User: How can a small protein grip a surface where hydrophobic strand residues lie among lysines and arginines, covering the greasy parts while accommodating the charges? The target is a PemK/MazF family toxin of a type II toxin-antitoxin system from unclassified Candidatus Riflebacteria.

Target sequence: MTRIKRGSVVLVEVVFSSGFGAKLRPALVISTSEYNKNRGEVIVSGITSNTKQLHDGDTVISEWEKAGLKVPSLATAILQTVKKDRIQKCLGQIDELDFARIEKNISAVIGFSIADKK

Starting 65-residue minibinder: MTLDEFIESFSNEEQKKQLKEMKKQYNPYDEEIEKFIEENKIDEKTKKEIYLLFAKHDDKDRPFQ

This is the structural model for those sequences.
């Protein structure tokens, strides 16, 4: 049984558009421990190795190797709620500084305000 | 350099054949790639190139597609 928590870097099964075959894609778990515990789903941010083309909400993952990724990668603001049975493996945990930047960039895209200091 | 050009650069025909089969899966995180690297004692520099080329060949602008 894979232990999944906020900040986990995971491989998610994605079925090919043909309907035949599947591949594993890296993603970052962003849902809280309470959400993850109480549901059959988690909310993930997609990860891509296309580091040359930054879109709004993208964050360069500086510590990608320590997080278990095989190549330099970006975390995106492309979000998906996935059933836990689509998560095939946990690669590692995102670095705390990377996660803070990712949270900020995703929040800006989806229009959430993150209070810094009152 | 493309993944196809890289694969054709291998002199060992069995290794080349294995890489061609792995290419059909387009999955840089597949255990078969790790196994190939370990069984064939692939050096660290070539290992990194394998992962980069398979990722580039498989990569999409949209992560869940």
């Amino acid at each position: 049984m894979t232990r999944i928590k906020r900040g986990s870097v995971v491989l998610v099964e994605v079925v090919f558009s043909s309907g035949f075959g599947a591949k594993l894609r890296p993603a970052l778990v962003i849902s809280t421990s309470e959400y993850n515990k109480n549901r059959g789903e988690v909310i993930v941010s997609g990860i891509t190795s296309n580091t040359k083309q930054l879109h709004d909400g993208d964050t360069v993952i500086s510590e990608w190797e320590k997080a278990g990724l095989k190549v330099p990668s970006l975390a995106t603001a492309i979000l998906q709620t996935v059933k836990k049975d689509r998560i095939q493996k946990c690669l590692g945990q995102i670095d705390e500084l990377d996660f803070a930047r990712i949270e900020k960039n995703i929040s800006a895209v989806i229009g959430f305000s993150i209070a810094d200091k009152k | 350099m493309t993944l196809d050009e890289f694969i054709e650069s291998f002199s060992n025909e069995e290794q080349k054949k294995q890489l061609k089969e792995m290419k059909k899966q387009y999955n840089p995180y597949d255990e078969e790639i790790e196994k190939f690297i370990e069984e064939n004692k692939i050096d660290e520099k070539t290992k990194k190139e394998i992962y980069l080329l398979f990722a580039k060949h498989d990569d999409k602008d949209r992560p869940f597609q």

Advisor: Every structure and outcome here is a computed prediction, and none is a measurement. Initially, binder Tyr29 rests against target Leu11, Pro26, Leu69, Lys70 and Leu91, while binder Pro63 and Phe64 cover a patch around target Gly46 and Ile78. Binder Glu34 pairs with target Lys70, and binder Asp58 and Asp59 between them engage target Lys23 and Arg25. Each mutant is compared with the incumbent, the best design so far.

User: Does Asp61Thr+Phe64Leu damage the interface?

Advisor: No, predicted binding holds, and the incumbent stays. In the binder's tail, Thr61 drops a hydrogen bond to target Asn50, and Leu64 only grazes the patch the ring covered. Binder Asp59 also loses its salt bridge. The contacts don't explain why these losses are tolerated.

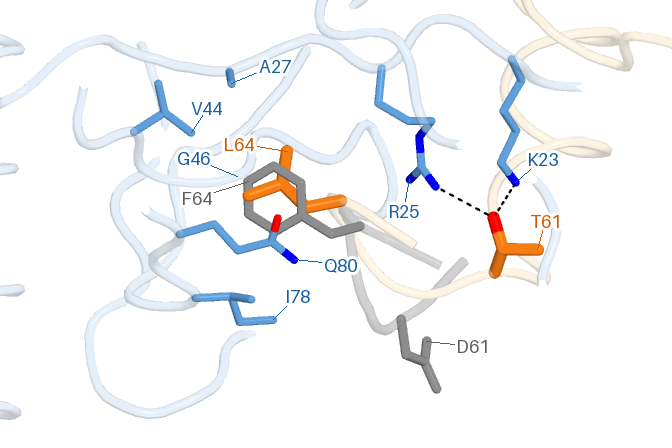
Asp61Thr+Phe64Leu near target Val44, Gly46 and Ile78, with old side chains gray, new ones orange and target residues blue. The close-ups each come from a single predicted structure, whose polar contacts are dashed; only those that persist from model to model count as bonds in the text.

User: Is Asn27Asp+His57Gln a stronger or weaker binder?

Advisor: Neither, it is predicted to be on par, so it is not kept. Binder loop residue 27 goes from brushing target Leu24 to bonding with its backbone and touching Lys23, but binder Asp59 loses contacts, perhaps offsetting that. Position 57, in helix 4, stays unengaged.

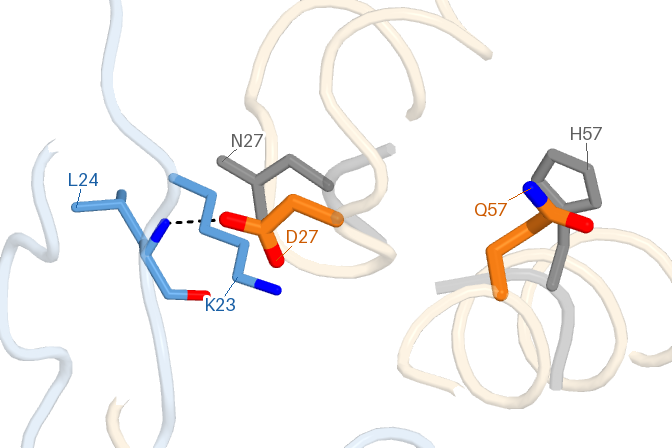
Asn27Asp+His57Gln with target Lys23 and Leu24.

User: Evaluate Pro28Val against the incumbent.

Advisor: It is predicted to outperform it and becomes the incumbent. Valine lightly touches target Lys70, where proline had no lasting contact, although two hydrogen bonds disappear elsewhere. Removing proline's backbone constraint may let this loop settle better.

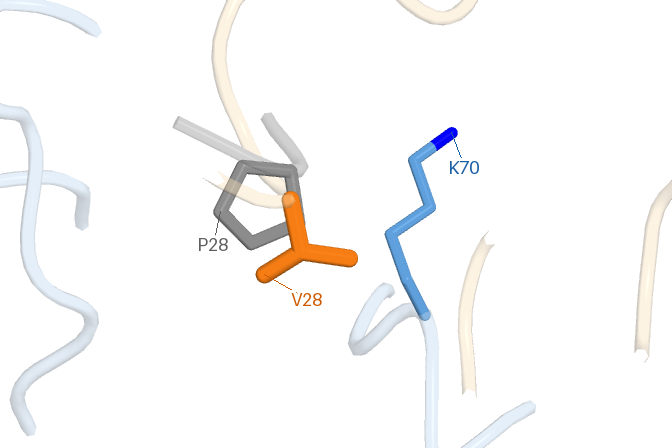
Pro28Val with target Lys70.

User: Does Pro63Gly+Phe64Tyr raise, lower or preserve binding?

Advisor: It lowers predicted binding. Both original tail residues lay against target Gly46 and Ile78, but the mutant cannot be placed reliably, so its contacts are unknown. Glycine may loosen the tail, or tyrosine's hydroxyl may be costly to bury.

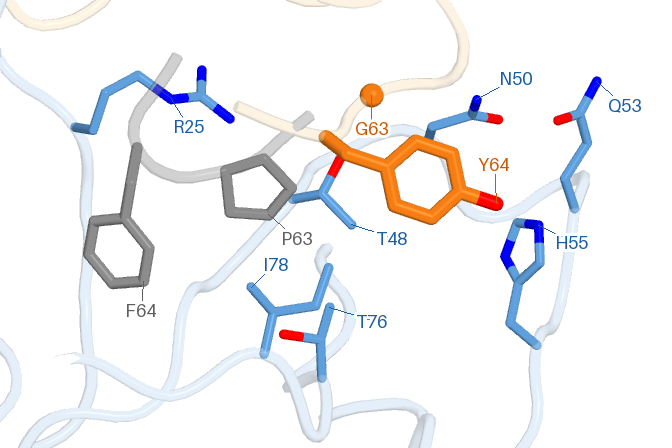
Pro63Gly+Phe64Tyr laid onto the earlier design's pose, with target Arg25, Thr48, Thr76 and Ile78.

User: How would you describe the impact of Lys56Glu?

Advisor: Negative, by prediction. This helix 4 lysine sits near target Lys52, so reversing its charge looks attractive. Yet the glutamate only skims target Ser49, and binder Gln65 loses a backbone hydrogen bond to target Lys23. The incumbent keeps its lysine.

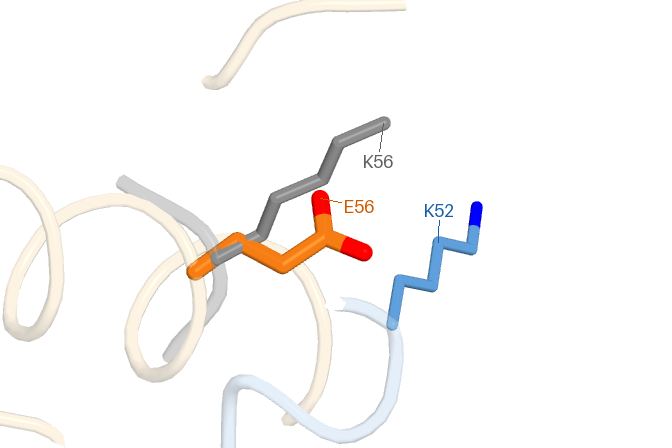
Lys56Glu with target Lys52.

User: Does Asn27Gly+Glu32Pro damage the interface?

Advisor: No, it benefits predicted binding, and both mutations carry forward. Binder residue 27 gives up its hydrogen bond to the target's Leu24 backbone, and binder Asp30 gains one there. Position 32 has no steady contact either way. Glycine may ease a turn, or proline may steady the start of helix 3, but their contributions cannot be separated.

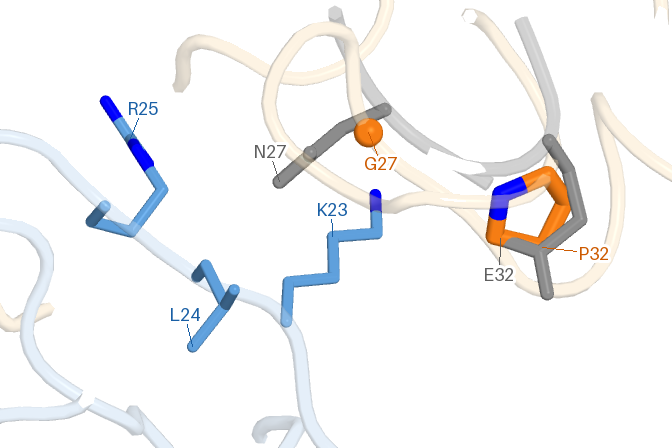
Asn27Gly+Glu32Pro with target Lys23, Leu24 and Arg25.

User: On this incumbent, is Lys56Glu stronger or weaker?

Advisor: Stronger in the prediction, and it is kept. The lysine grazed target Ser49, and the glutamate also approaches target Lys52. Charge attraction is plausible, but no salt bridge appears, and such faint contacts don't explain the reversal. The effect seems to depend on the surrounding sequence.

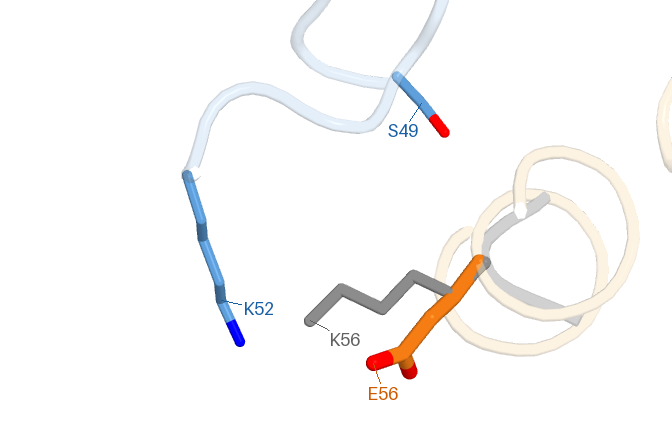
Lys56Glu with target Ser49 and Lys52.

User: Evaluate Tyr29Ile.

Advisor: It is predicted to underperform the incumbent by far. This loop tyrosine covers the patch around target Leu11, Pro26 and Leu91 and hydrogen-bonds to the backbone of target Lys70. With isoleucine, no dependable binding arrangement emerges. A short, branched side chain presumably cannot replace the ring's reach.

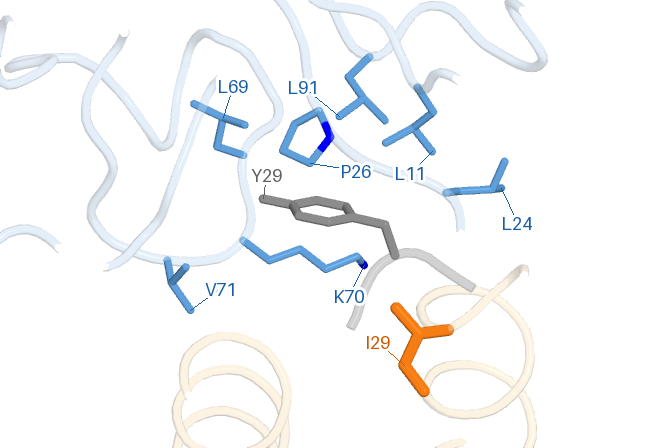
Tyr29Ile laid onto the earlier design's pose, with target Leu11, Pro26, Leu69, Lys70 and Leu91.

User: Does Asp30Glu raise, lower or preserve binding?

Advisor: It sharply lowers predicted binding. The longer loop residue still bonds to the target's Leu24 backbone but shifts its packing from Lys23 to Leu24. Binder Asp58 loses target Arg25, and binder Arg62 loses target His55. One extra methylene may nudge the binder out of register.

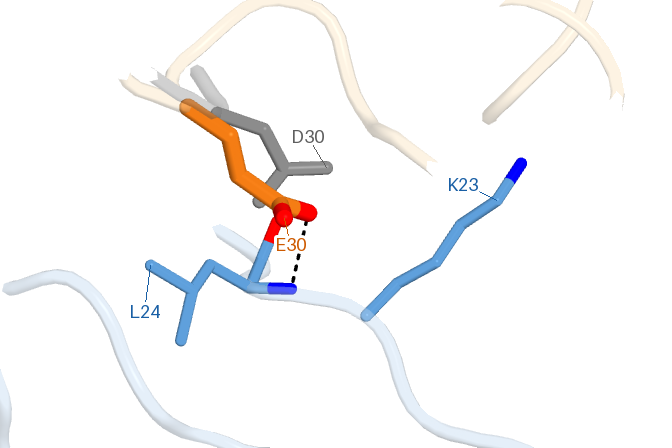
Asp30Glu with target Lys23 and Leu24.

User: What is the impact of Glu34Asp?

Advisor: Positive, as modelled, and it joins the incumbent. Either acid on helix 3 forms a salt bridge with target Lys70, while binder Asp58 loses its bridge to target Arg25. The contacts don't explain the gain, though a shorter side chain may cost less to immobilize.

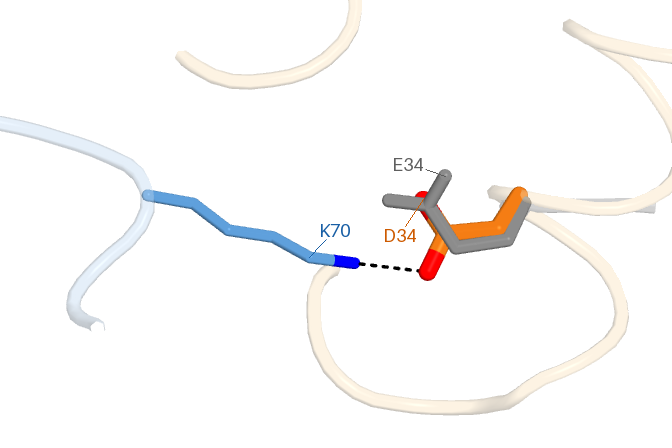
Glu34Asp with target Lys70.

User: Would Met22Gln+Glu31Pro damage the interface?

Advisor: No, binding is expected to benefit, and both are kept. Neither position, in helices 2 and 3 respectively, steadily touches the target before or after. However, binder Tyr29 now meets target Leu24, and binder Asp30 meets target Lys23. The pair may act indirectly by shaping the intervening loop.

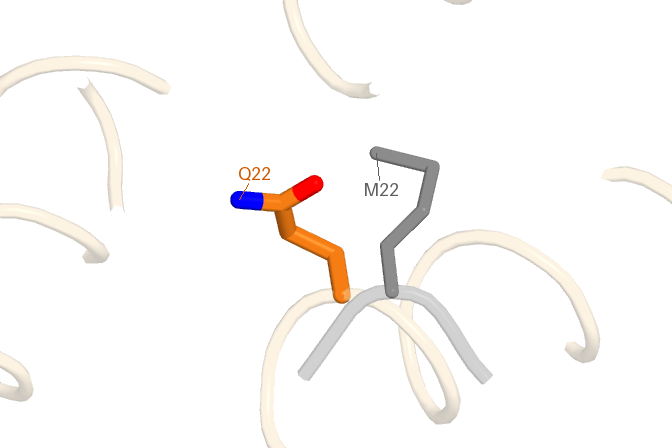
Met22Gln, with no target residue close enough to draw.

User: Is Gly27Asp+Pro63Leu stronger or weaker?

Advisor: Far weaker, by prediction. Binder Asp27 gains salt bridges to target Lys23 and Arg25, where glycine hardly made contact. But binder Leu63 abandons proline's seat on target Gly46, Thr48 and Thr76, merely brushing Ile78, and binder Arg62 leaves target His55. New salt bridges do not guarantee improvement.

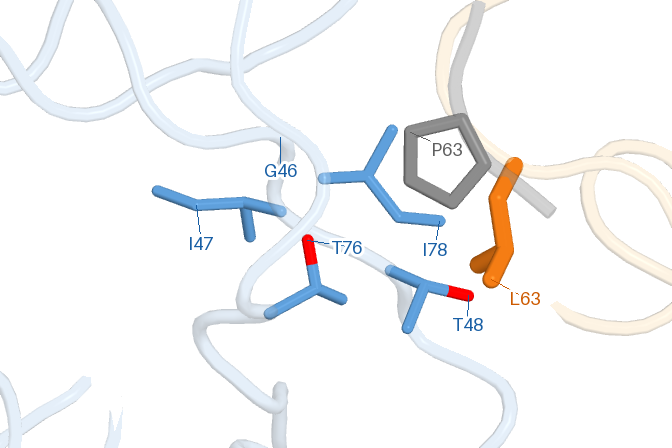
Pro63Leu with target Gly46, Thr48, Thr76 and Ile78.

User: Evaluate Asp34Leu+Pro63Val.

Advisor: It is predicted to fall far short of the incumbent. Leucine cannot keep the salt bridge to target Lys70, and valine trades target Thr48 and Thr76 for Ile78. Binder Tyr29 and Asp30 also stop packing against target Leu24, despite gains elsewhere. Either mutation could be responsible.

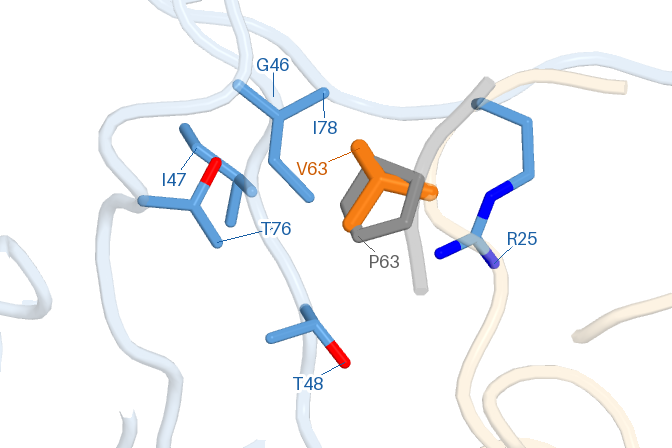
Pro63Val with target Gly46, Thr48, Thr76 and Ile78.

User: Does Gly27Asp+Val28Ile raise, lower or preserve binding?

Advisor: It lowers computed binding. The aspartate pairs with target Arg25, and the isoleucine keeps valine's backbone hydrogen bond while adding packing against target Lys70 and Val71. Meanwhile, binder Asp59 loses target Arg25, and binder Arg62 loses target His55. The two acids may compete for one arginine.

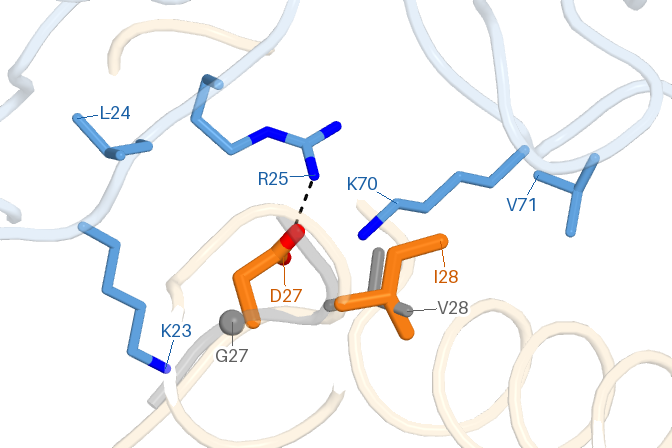
Gly27Asp+Val28Ile with target Lys23, Arg25, Lys70 and Val71.

User: How would you describe the impact of Tyr26Lys+Asp59Asn?

Advisor: Strongly negative in the prediction. On helix 4, neutral Asn59 still hydrogen-bonds to target Ser49 but forfeits the salt bridge to target Arg25. Binder loop residue 26 shifts from grazing target Lys23 to grazing Ala22. Both changes add net positive charge near a basic surface, so neither can be blamed alone.

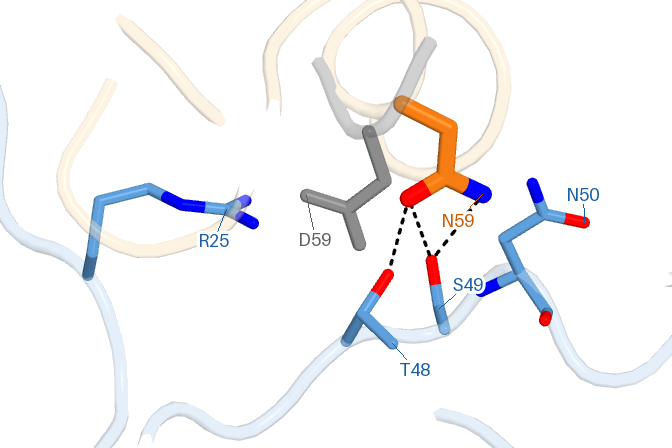
Asp59Asn with target Arg25, Thr48, Ser49 and Asn50.

User: Does Gly27Lys damage the interface?

Advisor: Yes, predicted binding suffers. The lysine lies against target Lys23, which glycine only skimmed, and binder Asp30 and Phe64 lose packing against target Leu24 and Val14, respectively. Like charges may contribute, but since no aspartate mutant here improves either, the loop may simply favor glycine's backbone freedom.

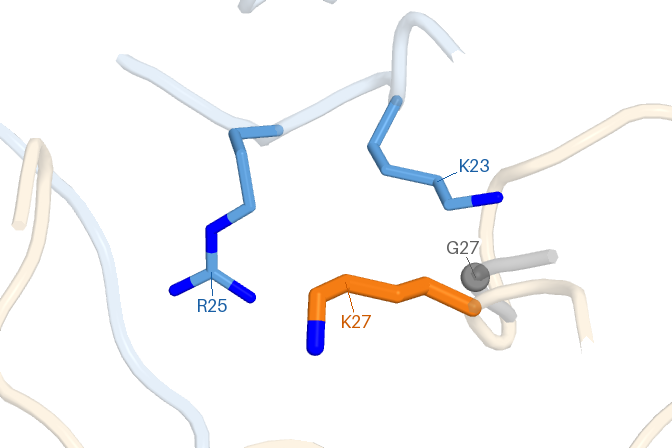
Gly27Lys with target Lys23 and Arg25.

User: Is Val28Pro stronger or weaker?

Advisor: Much weaker, as modelled. The backbone hydrogen bond to target Lys70 survives, but binder Tyr29 and Asp30 lose their packing against target Leu24. Together with the earlier gain from Pro28Val, this suggests that proline here holds the loop in a less suitable shape.

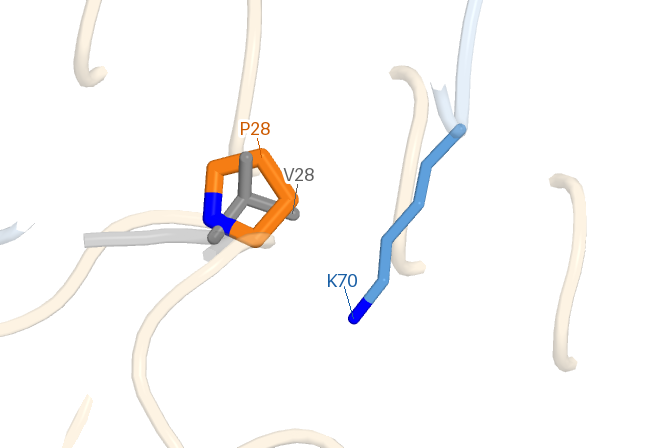
Val28Pro with target Lys70.

User: Evaluate Gln25Met.

Advisor: It is predicted to match the incumbent, which stays. This helix 2 glutamine only brushes target Phe16 and Lys23, and methionine makes no lasting contact, so those glancing touches probably matter little.

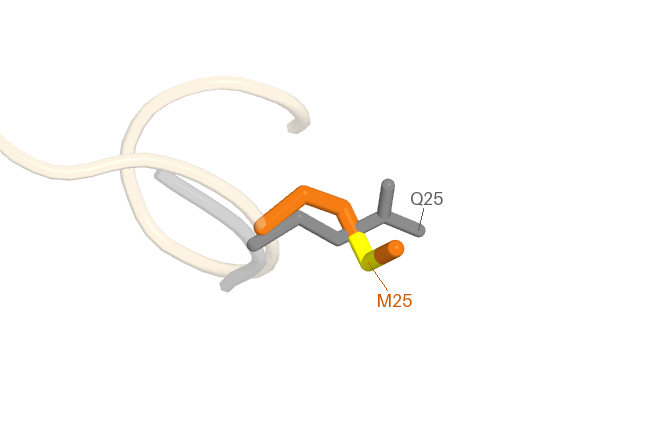
Gln25Met, with no target residue close enough to draw.

User: Which design is best overall?

Advisor: The one carrying Met22Gln+Asn27Gly+Pro28Val+Glu31Pro+Glu32Pro+Glu34Asp+Lys56Glu. It is predicted to bind far better than the starting design, with a confidently modelled interface.

Final sequence: MTLDEFIESFSNEEQKKQLKEQKKQYGVYDPPIDKFIEENKIDEKTKKEIYLLFAEHDDKDRPFQ

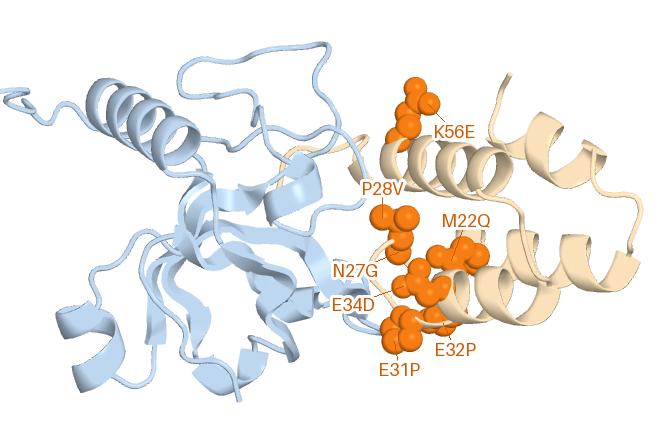
The final complex, with the target pale blue, the binder pale orange and side chains that differ from the start as orange spheres.

User: What does this target want from a binder?

Advisor: The predictions favor two hydrophobic anchors flanked by well-placed acids. The first is binder Tyr29, spread over target Leu11, Leu24, Pro26, Leu69 and Leu91. Its loop does best with glycine at 27, valine at 28 and a short aspartate at 30 bonding to the target's Leu24 backbone.

The second is binder Pro63 and Phe64 around target Gly46. Evidence there is less direct: every replacement of the proline fares worse but comes with another mutation, and leucine at 64 is tolerated in one early pair. Nearby, binder Arg62 engages target His55 and the target's own Asp58.

Binder Asp34, Asp58 and Asp59 pair with target Lys70, Lys23 and Arg25, respectively, while binder Tyr51, Leu52 and Ala55 cover target Lys70 and Val71.

In the binder, the predictions disfavor lysine at 27, proline at 28, isoleucine at 29 and glutamate at 30, along with the double mutants that remove the acid at 34 or 59. They favor preserving the fit of both loop and tail over adding salt bridges at its expense.